Researcher: The site on this hexapeptide repeat-containing acetyltransferase from Lactobacillaceae mixes leucines with charged and polar groups across helices and loops. How does a 67-residue minibinder cover the greasy parts while satisfying the polar ones?

The target sequence is MADDVLTRALKGEPIQFDDPGFQAVDDLVARNSRILAELNTNYHQHDDVIALLSKMLQTRVSLTNNLLPPLQTDFGGHIFLGEDIFINRNCMFVDLGGIYIGDRVLLGPGVTILTVNHEENPATRRNLHCQAVHIEAGAWLGANVTVLSGVTIGKNAIVGAGSLVTKDVPAETVVIGSPAREVRKIKTE

The starting binder is MTLEEAIEEAEELLEKLEDTSYAPLIKRMLNSLKAALNGNEEEQAIIIEMAEDNMPVFEKALARMQQ

Here is the predicted structure of the unmutated complex.
Amino acid sequence: MADDVLTRALKGEPIQFDDPGFQAVDDLVARNSRILAELNTNYHQHDDVIALLSKMLQTRVSLTNNLLPPLQTDFGGHIFLGEDIFINRNCMFVDLGGIYIGDRVLLGPGVTILTVNHEENPATRRNLHCQAVHIEAGAWLGANVTVLSGVTIGKNAIVGAGSLVTKDVPAETVVIGSPAREVRKIKTE
Amino acid sequence: MTLEEAIEEAEELLEKLEDTSYAPLIKRMLNSLKAALNGNEEEQAIIIEMAEDNMPVFEKALARMQQ
Repeated sequence: MADDVLTRALKGEPIQFDDPGFQAVDDLVARNSRILAELNTNYHQHDDVIALLSKMLQTRVSLTNNLLPPLQTDFGGHIFLGEDIFINRNCMFVDLGGIYIGDRVLLGPGVTILTVNHEENPATRRNLHCQAVHIEAGAWLGANVTVLSGVTIGKNAIVGAGSLVTKDVPAETVVIGSPAREVRKIKTE
Repeated sequence: MTLEEAIEEAEELLEKLEDTSYAPLIKRMLNSLKAALNGNEEEQAIIIEMAEDNMPVFEKALARMQQ
């Protein structure tokens, strides 16, 4: 039996726009819109922010994490968080394809992470191609960084503010620019 | 609801929806509920509330299938 739509999305397998299993995605997006509206209005204490994230992600989210609303998520169910993460205001996650964020990652305000592409052929344009994004432990993304689908940002890497990341970033490396290019290794002394 | 009641409901939903695209979501919820058995009262409350918020999605899906 073929895998369901959500499993195929995480594996990066093609998804037809008219797959009957896509109803589960639509149901979760509708539910997620309600959760986002609550998260992004009014003040919430830290524990309440974490509880709302747990509702969104349908799993336990560690209380060591800190997120400053507002947050926008497209699907809302394919964000996988480690511990001691900080996510600043106005981030946008297109997460159907899977966003994996390791321990101690710092996301600056306005970071955008993409995991979904459409087909190039206009006749089948509505079909989806997902590729997961991995942000490895200790990475730091500056304000307004955009990460394209399928990218891995290596352990302790630094992405300068405003960068467009189109390719993997090696561990302990500083990249800057649009498209981002390596400028040096991190300094540990 | 109690943590044990939430686990029983999630198991029932999974059985009825196991061949659908909802199954991975229910499994994730169920795993979190079972892990919370070893958690403190605050952790249990958060996970129970998460489950209560998500169960209507699956209940509506089941109702559609039974039409």

Modeller: Mainly through its second and third helices, which face the site. Every structure and every effect on binding here comes from computation, not experiment. Each variant is compared with the parent, the best design up to that point.

Researcher: Should I worry that I to F at position 46 might wreck binding?

Modeller: No, it is predicted to enhance binding greatly. The isoleucine, on the third helix, packs against target A51. Phenylalanine keeps that contact and also reaches target S54 and R60. The broad ring probably covers more surface, outweighing small losses at binder I47 and N54. This variant becomes the parent.

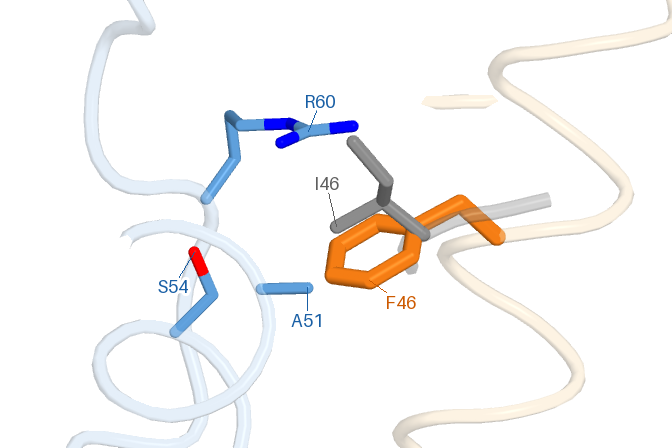
I to F at position 46 beside target A51, S54 and R60, with the old side chain gray, the new one orange and target residues blue, as in all close-ups. Each close-up shows one of several predicted models, with close polar atoms joined by dashes; some don't hold up in repeat predictions, and the text doesn't count them.

Researcher: Does S to T at position 32 undermine what the parent does well?

Modeller: No, it builds on it, with a clear predicted gain. In the parent, this second-helix serine only grazes target Q58 and T59. Threonine hydrogen-bonds to the Q58 backbone and to T59, and packs against T59. Its extra methyl may fill space while steadying the hydroxyl. The mutation is carried forward.

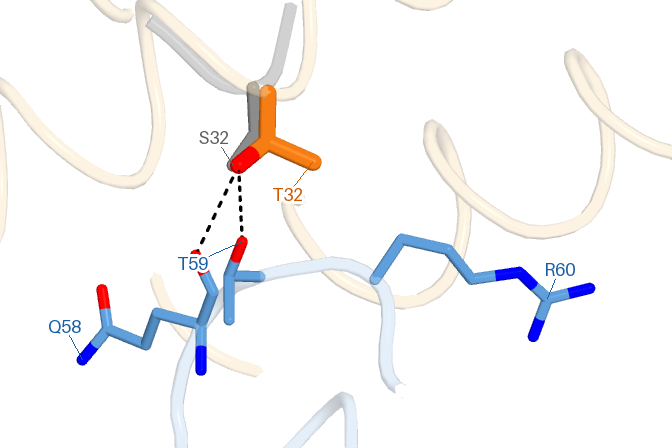
S to T at position 32, with target Q58, T59 and R60.

Researcher: What would you anticipate from F to S at position 58?

Modeller: A steep predicted decline, though no reliable bound arrangement emerges, so the new contacts are unknown. The phenylalanine, on the third helix, only brushes target L28 and Q58, which hardly explains the drop. Its bulk may support the binder's own helix packing. The parent stays.

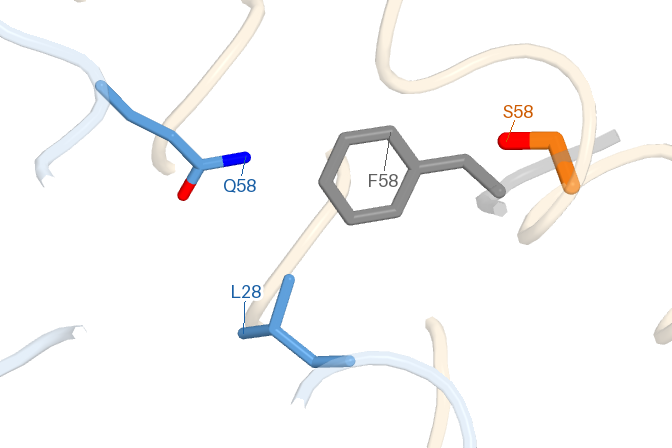
F to S at position 58, with target L28 and Q58.

Researcher: Your verdict on E to I at position 43?

Modeller: Strongly detrimental, by prediction. This third-helix glutamate forms a salt bridge with target R60. Isoleucine can rest against the arginine but cannot balance its charge, and binder F46 loses its contact with R60 too. The salt bridge may hold the arginine where the ring can reach it. The glutamate is kept.

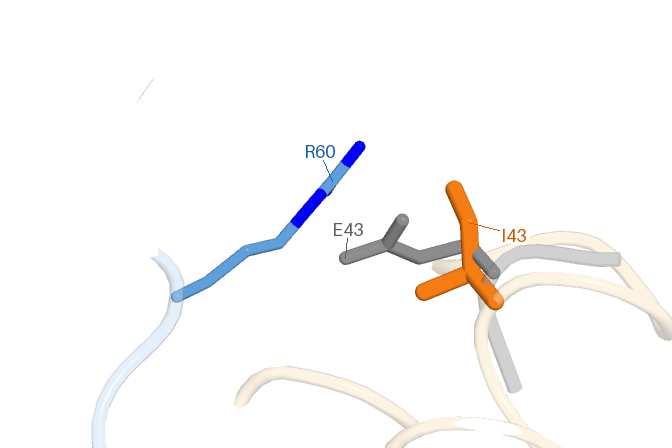
E to I at position 43, with target R60.

Researcher: How does D to E at position 53 change affinity?

Modeller: It is predicted to lower it. The aspartate, on the third helix, packs against target K55 and forms a salt bridge with it. Glutamate retains only the packing. The charge is the same, but the extra methylene apparently places it less well. The parent is unchanged.

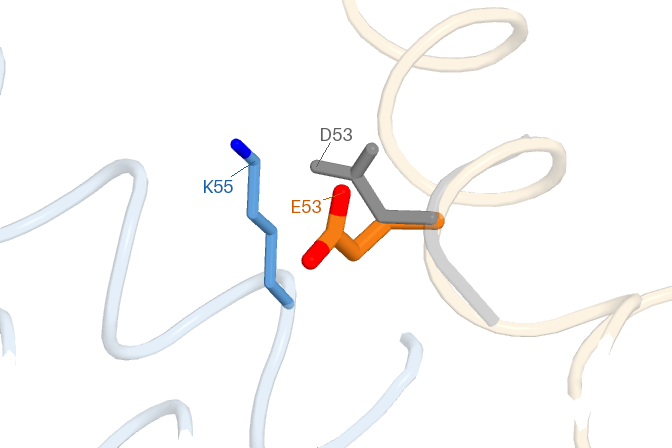
D to E at position 53, with target K55.

Researcher: Is I to Q at position 47 a risk to binding?

Modeller: Yes, binding is predicted to worsen. This third-helix isoleucine scarcely meets target R60, and glutamine finds no lasting partner. The whole binder shifts: its R28 picks up target D4 and T7 but lets go of the L57 backbone, while its L25 leaves target L6. The isoleucine may help seat the binder indirectly, and it stays.

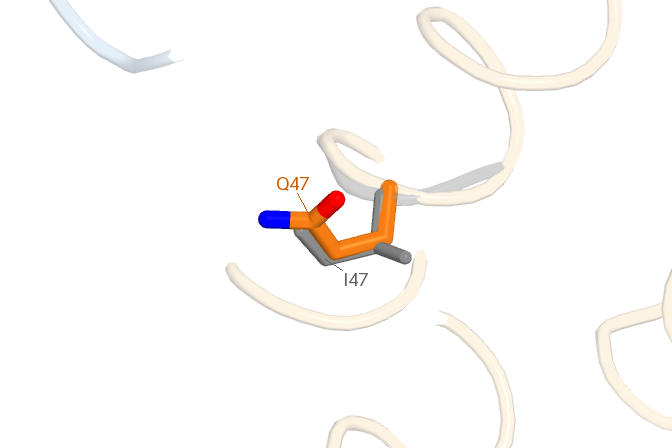
I to Q at position 47, with the old binder laid onto the new pose and no target residue near enough to draw.

Researcher: Does T to N at position 32 undercut the parent?

Modeller: No, it keeps pace in the prediction. Asparagine preserves the hydrogen bond to the target's Q58 backbone but gives up threonine's bond and packing with T59. Reaching that backbone, which serine does not manage, may be enough in this parent. With no gain, threonine remains.

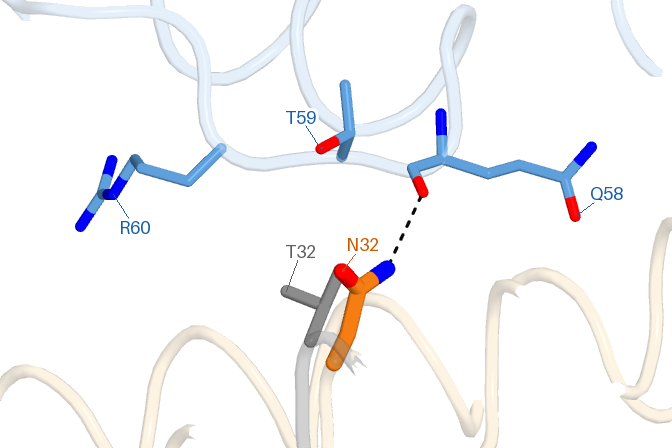
T to N at position 32, with target Q58, T59 and R60.

Researcher: What do you expect from L to A at position 25?

Modeller: A decline in predicted binding. From the second helix, leucine lies against target L6, L28 and Q58, whereas alanine reaches only L28. Hydrogen bonds from binder R28, T32 and N54 also disappear. The short side chain probably leaves a greasy patch poorly covered, so the mutation is dropped.

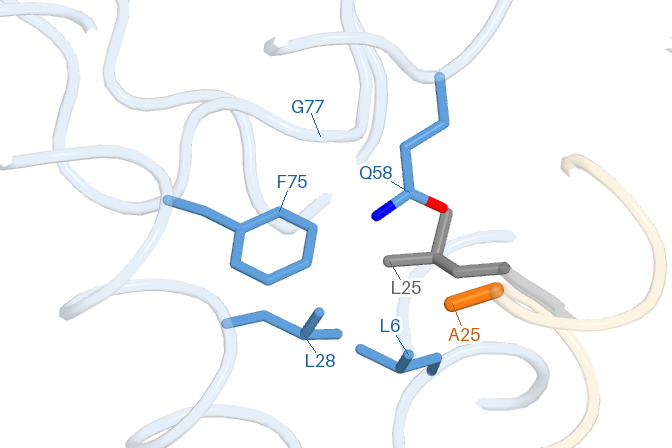
L to A at position 25, with target L6, L28, Q58, F75 and G77.

Researcher: And the verdict on Y to F at position 22?

Modeller: Highly detrimental in the model. The second-helix tyrosine packs on target A24 and D27 and hydrogen-bonds to D27. Phenylalanine keeps the packing and even adds target L28, but has no hydroxyl to offer. That likely leaves the carboxylate partly covered without its partner. Tyrosine stays.

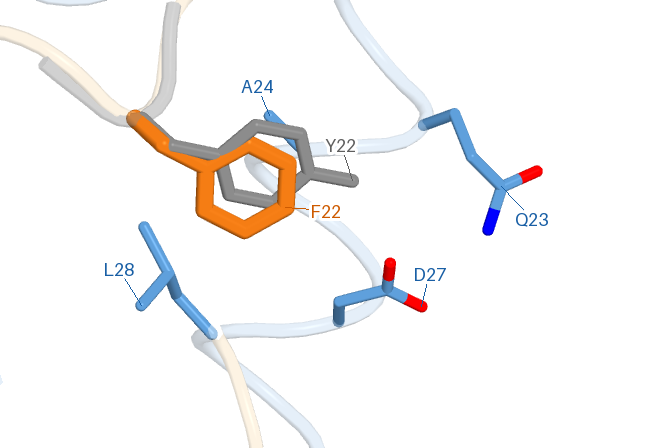
Y to F at position 22, with target Q23, A24, D27 and L28.

Researcher: What does F to Y at position 58 do to affinity?

Modeller: It is predicted to raise it substantially. Where phenylalanine only skims target L28 and Q58, tyrosine packs against both and hydrogen-bonds to Q58. Binder L25 also gains target F75. The hydroxyl plausibly anchors the ring, outweighing losses that include binder D53's salt bridge and binder T32's bond to the Q58 backbone. This is the new parent.

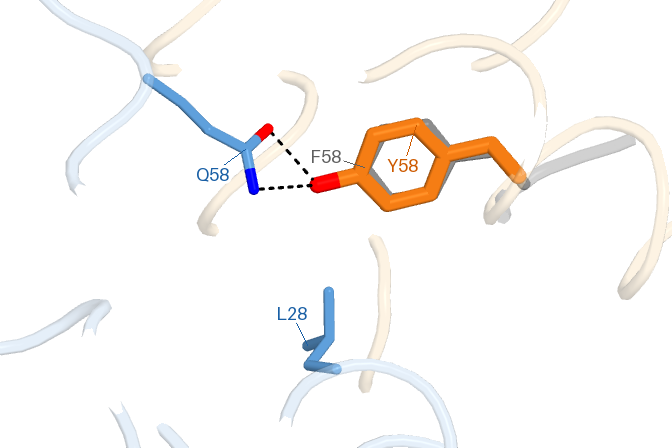
F to Y at position 58, with target L28 and Q58.

Researcher: Should I be concerned about E to L at position 43?

Modeller: Yes, binding is predicted to worsen sharply. Like isoleucine, leucine trades the salt bridge with target R60 for simple packing, and binder F46 again loses that arginine. Since both hydrophobic shapes fare alike, the missing negative charge is the likely cause. The parent stands.

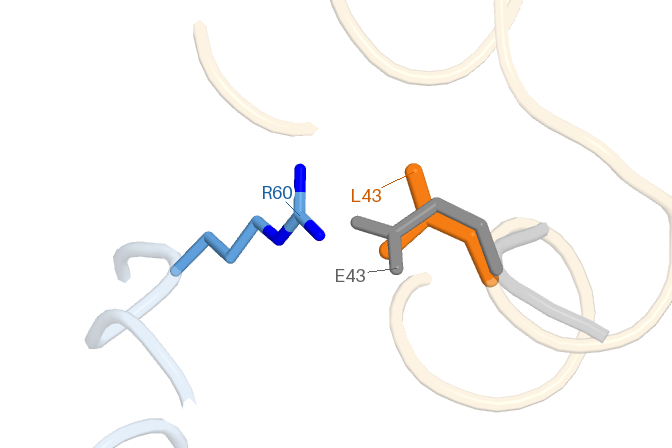
E to L at position 43, with target R60.

Researcher: Does R to V at position 28 erode the parent's hold?

Modeller: Yes, the modelled binding weakens. This second-helix arginine hydrogen-bonds to the backbones of target L57 and G77 and packs along Q58 and T59. Valine retains only Q58. Backbone carbonyls suit a long hydrogen-bond donor, and valine offers neither the reach nor the donor groups. Arginine is retained.

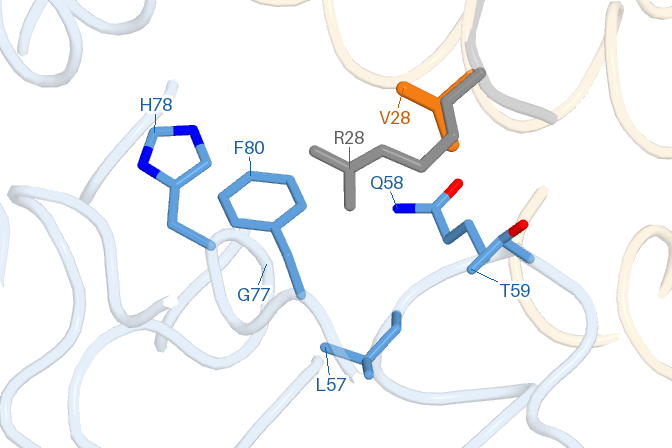
R to V at position 28, with target L57, Q58, T59, G77, H78 and F80.

Researcher: What would you anticipate from D to E at position 53 in the present parent?

Modeller: Essentially no predicted change. Aspartate now only packs against target K55, and glutamate does the same while adding target I35. There is no longer a salt bridge to lose, which may be why the same mutation costs binding in the earlier parent but not here. Aspartate stays.

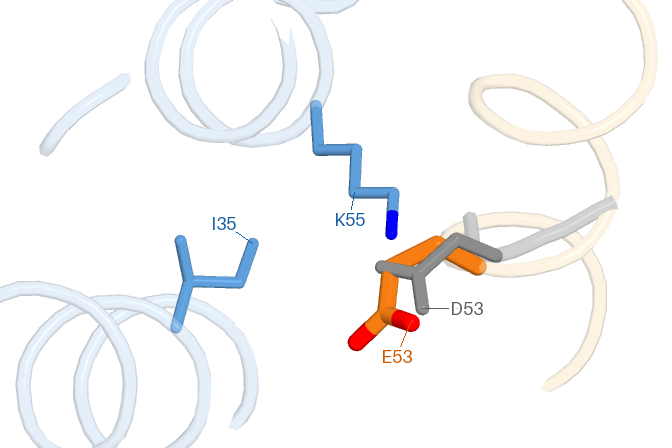
D to E at position 53, with target I35 and K55.

Researcher: Verdict on L to Y at position 25?

Modeller: Detrimental, according to the prediction. Tyrosine keeps target L6, L28 and F75, loses Q58, and gains packing and a hydrogen bond with H78. Nearby, binder S21 loses its hold on target V5 and G21, and binder P24 leaves target D4. The larger ring seems to displace its neighbours, so the parent is kept.

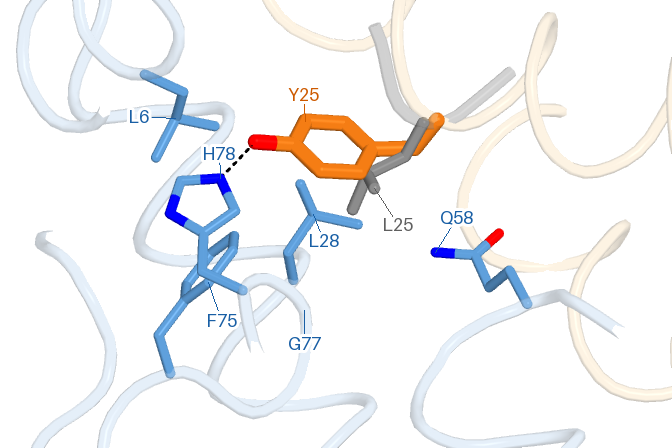
L to Y at position 25, with target L6, L28, Q58, F75, G77 and H78.

Researcher: How does L to M at position 25 affect affinity?

Modeller: The predicted affinity stays about the same. Of leucine's partners, target L6, L28, Q58 and F75, methionine keeps only Q58, so the contacts do not explain the tie. Perhaps a flexible side chain of similar size fills the space without crowding it. Leucine remains.

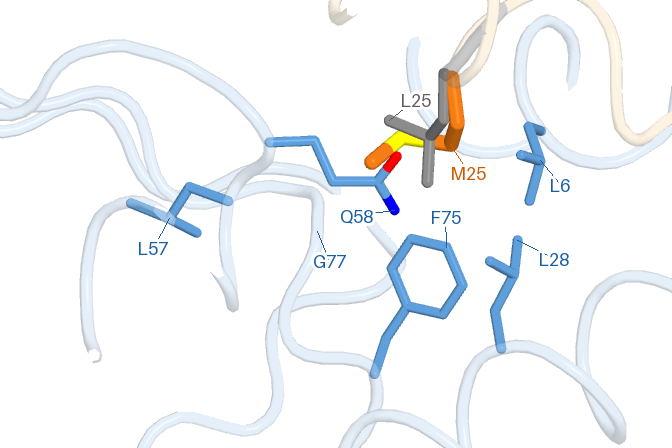
L to M at position 25, with target L6, L28, L57, Q58, F75 and G77.

Researcher: Which design comes out best overall?

Modeller: The one carrying I to F at position 46, S to T at position 32 and F to Y at position 58. Its predicted binding is far better than the starting design's, and its modelled interface is confident.

Its sequence is MTLEEAIEEAEELLEKLEDTSYAPLIKRMLNTLKAALNGNEEEQAFIIEMAEDNMPVYEKALARMQQ

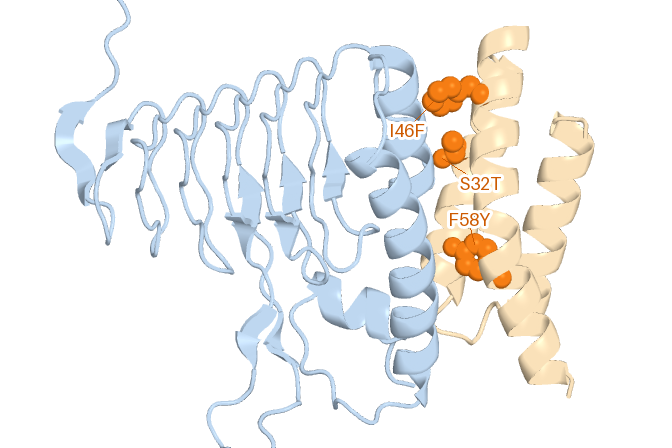
The final complex, with the target pale blue, the binder pale orange and side chains that differ from the start as orange spheres.

Researcher: So what does this target want from a binder?

Modeller: The predictions favor aromatic rings at binder positions 22, 46 and 58: tyrosines at 22 and 58 to pack and hydrogen-bond with target D27 and Q58 respectively, and phenylalanine at 46 to cover target A51, S54 and R60. They favor glutamate at 43 opposite target R60, and arginine at 28 to reach the target's L57 and G77 backbones. Position 25 suits a medium-sized hydrophobic side chain, leucine or methionine. Position 32 suits threonine or asparagine beside the target's Q58 and T59 loop, and either acid serves at 53 once tyrosine occupies 58.

The predictions argue against removing the hydroxyl at 22, putting serine at 58 or glutamine at 47, and shrinking 25 to alanine or enlarging it to tyrosine. They also disfavor hydrophobic replacements at 28 and 43, where packing does not appear to make up for a lost polar partner.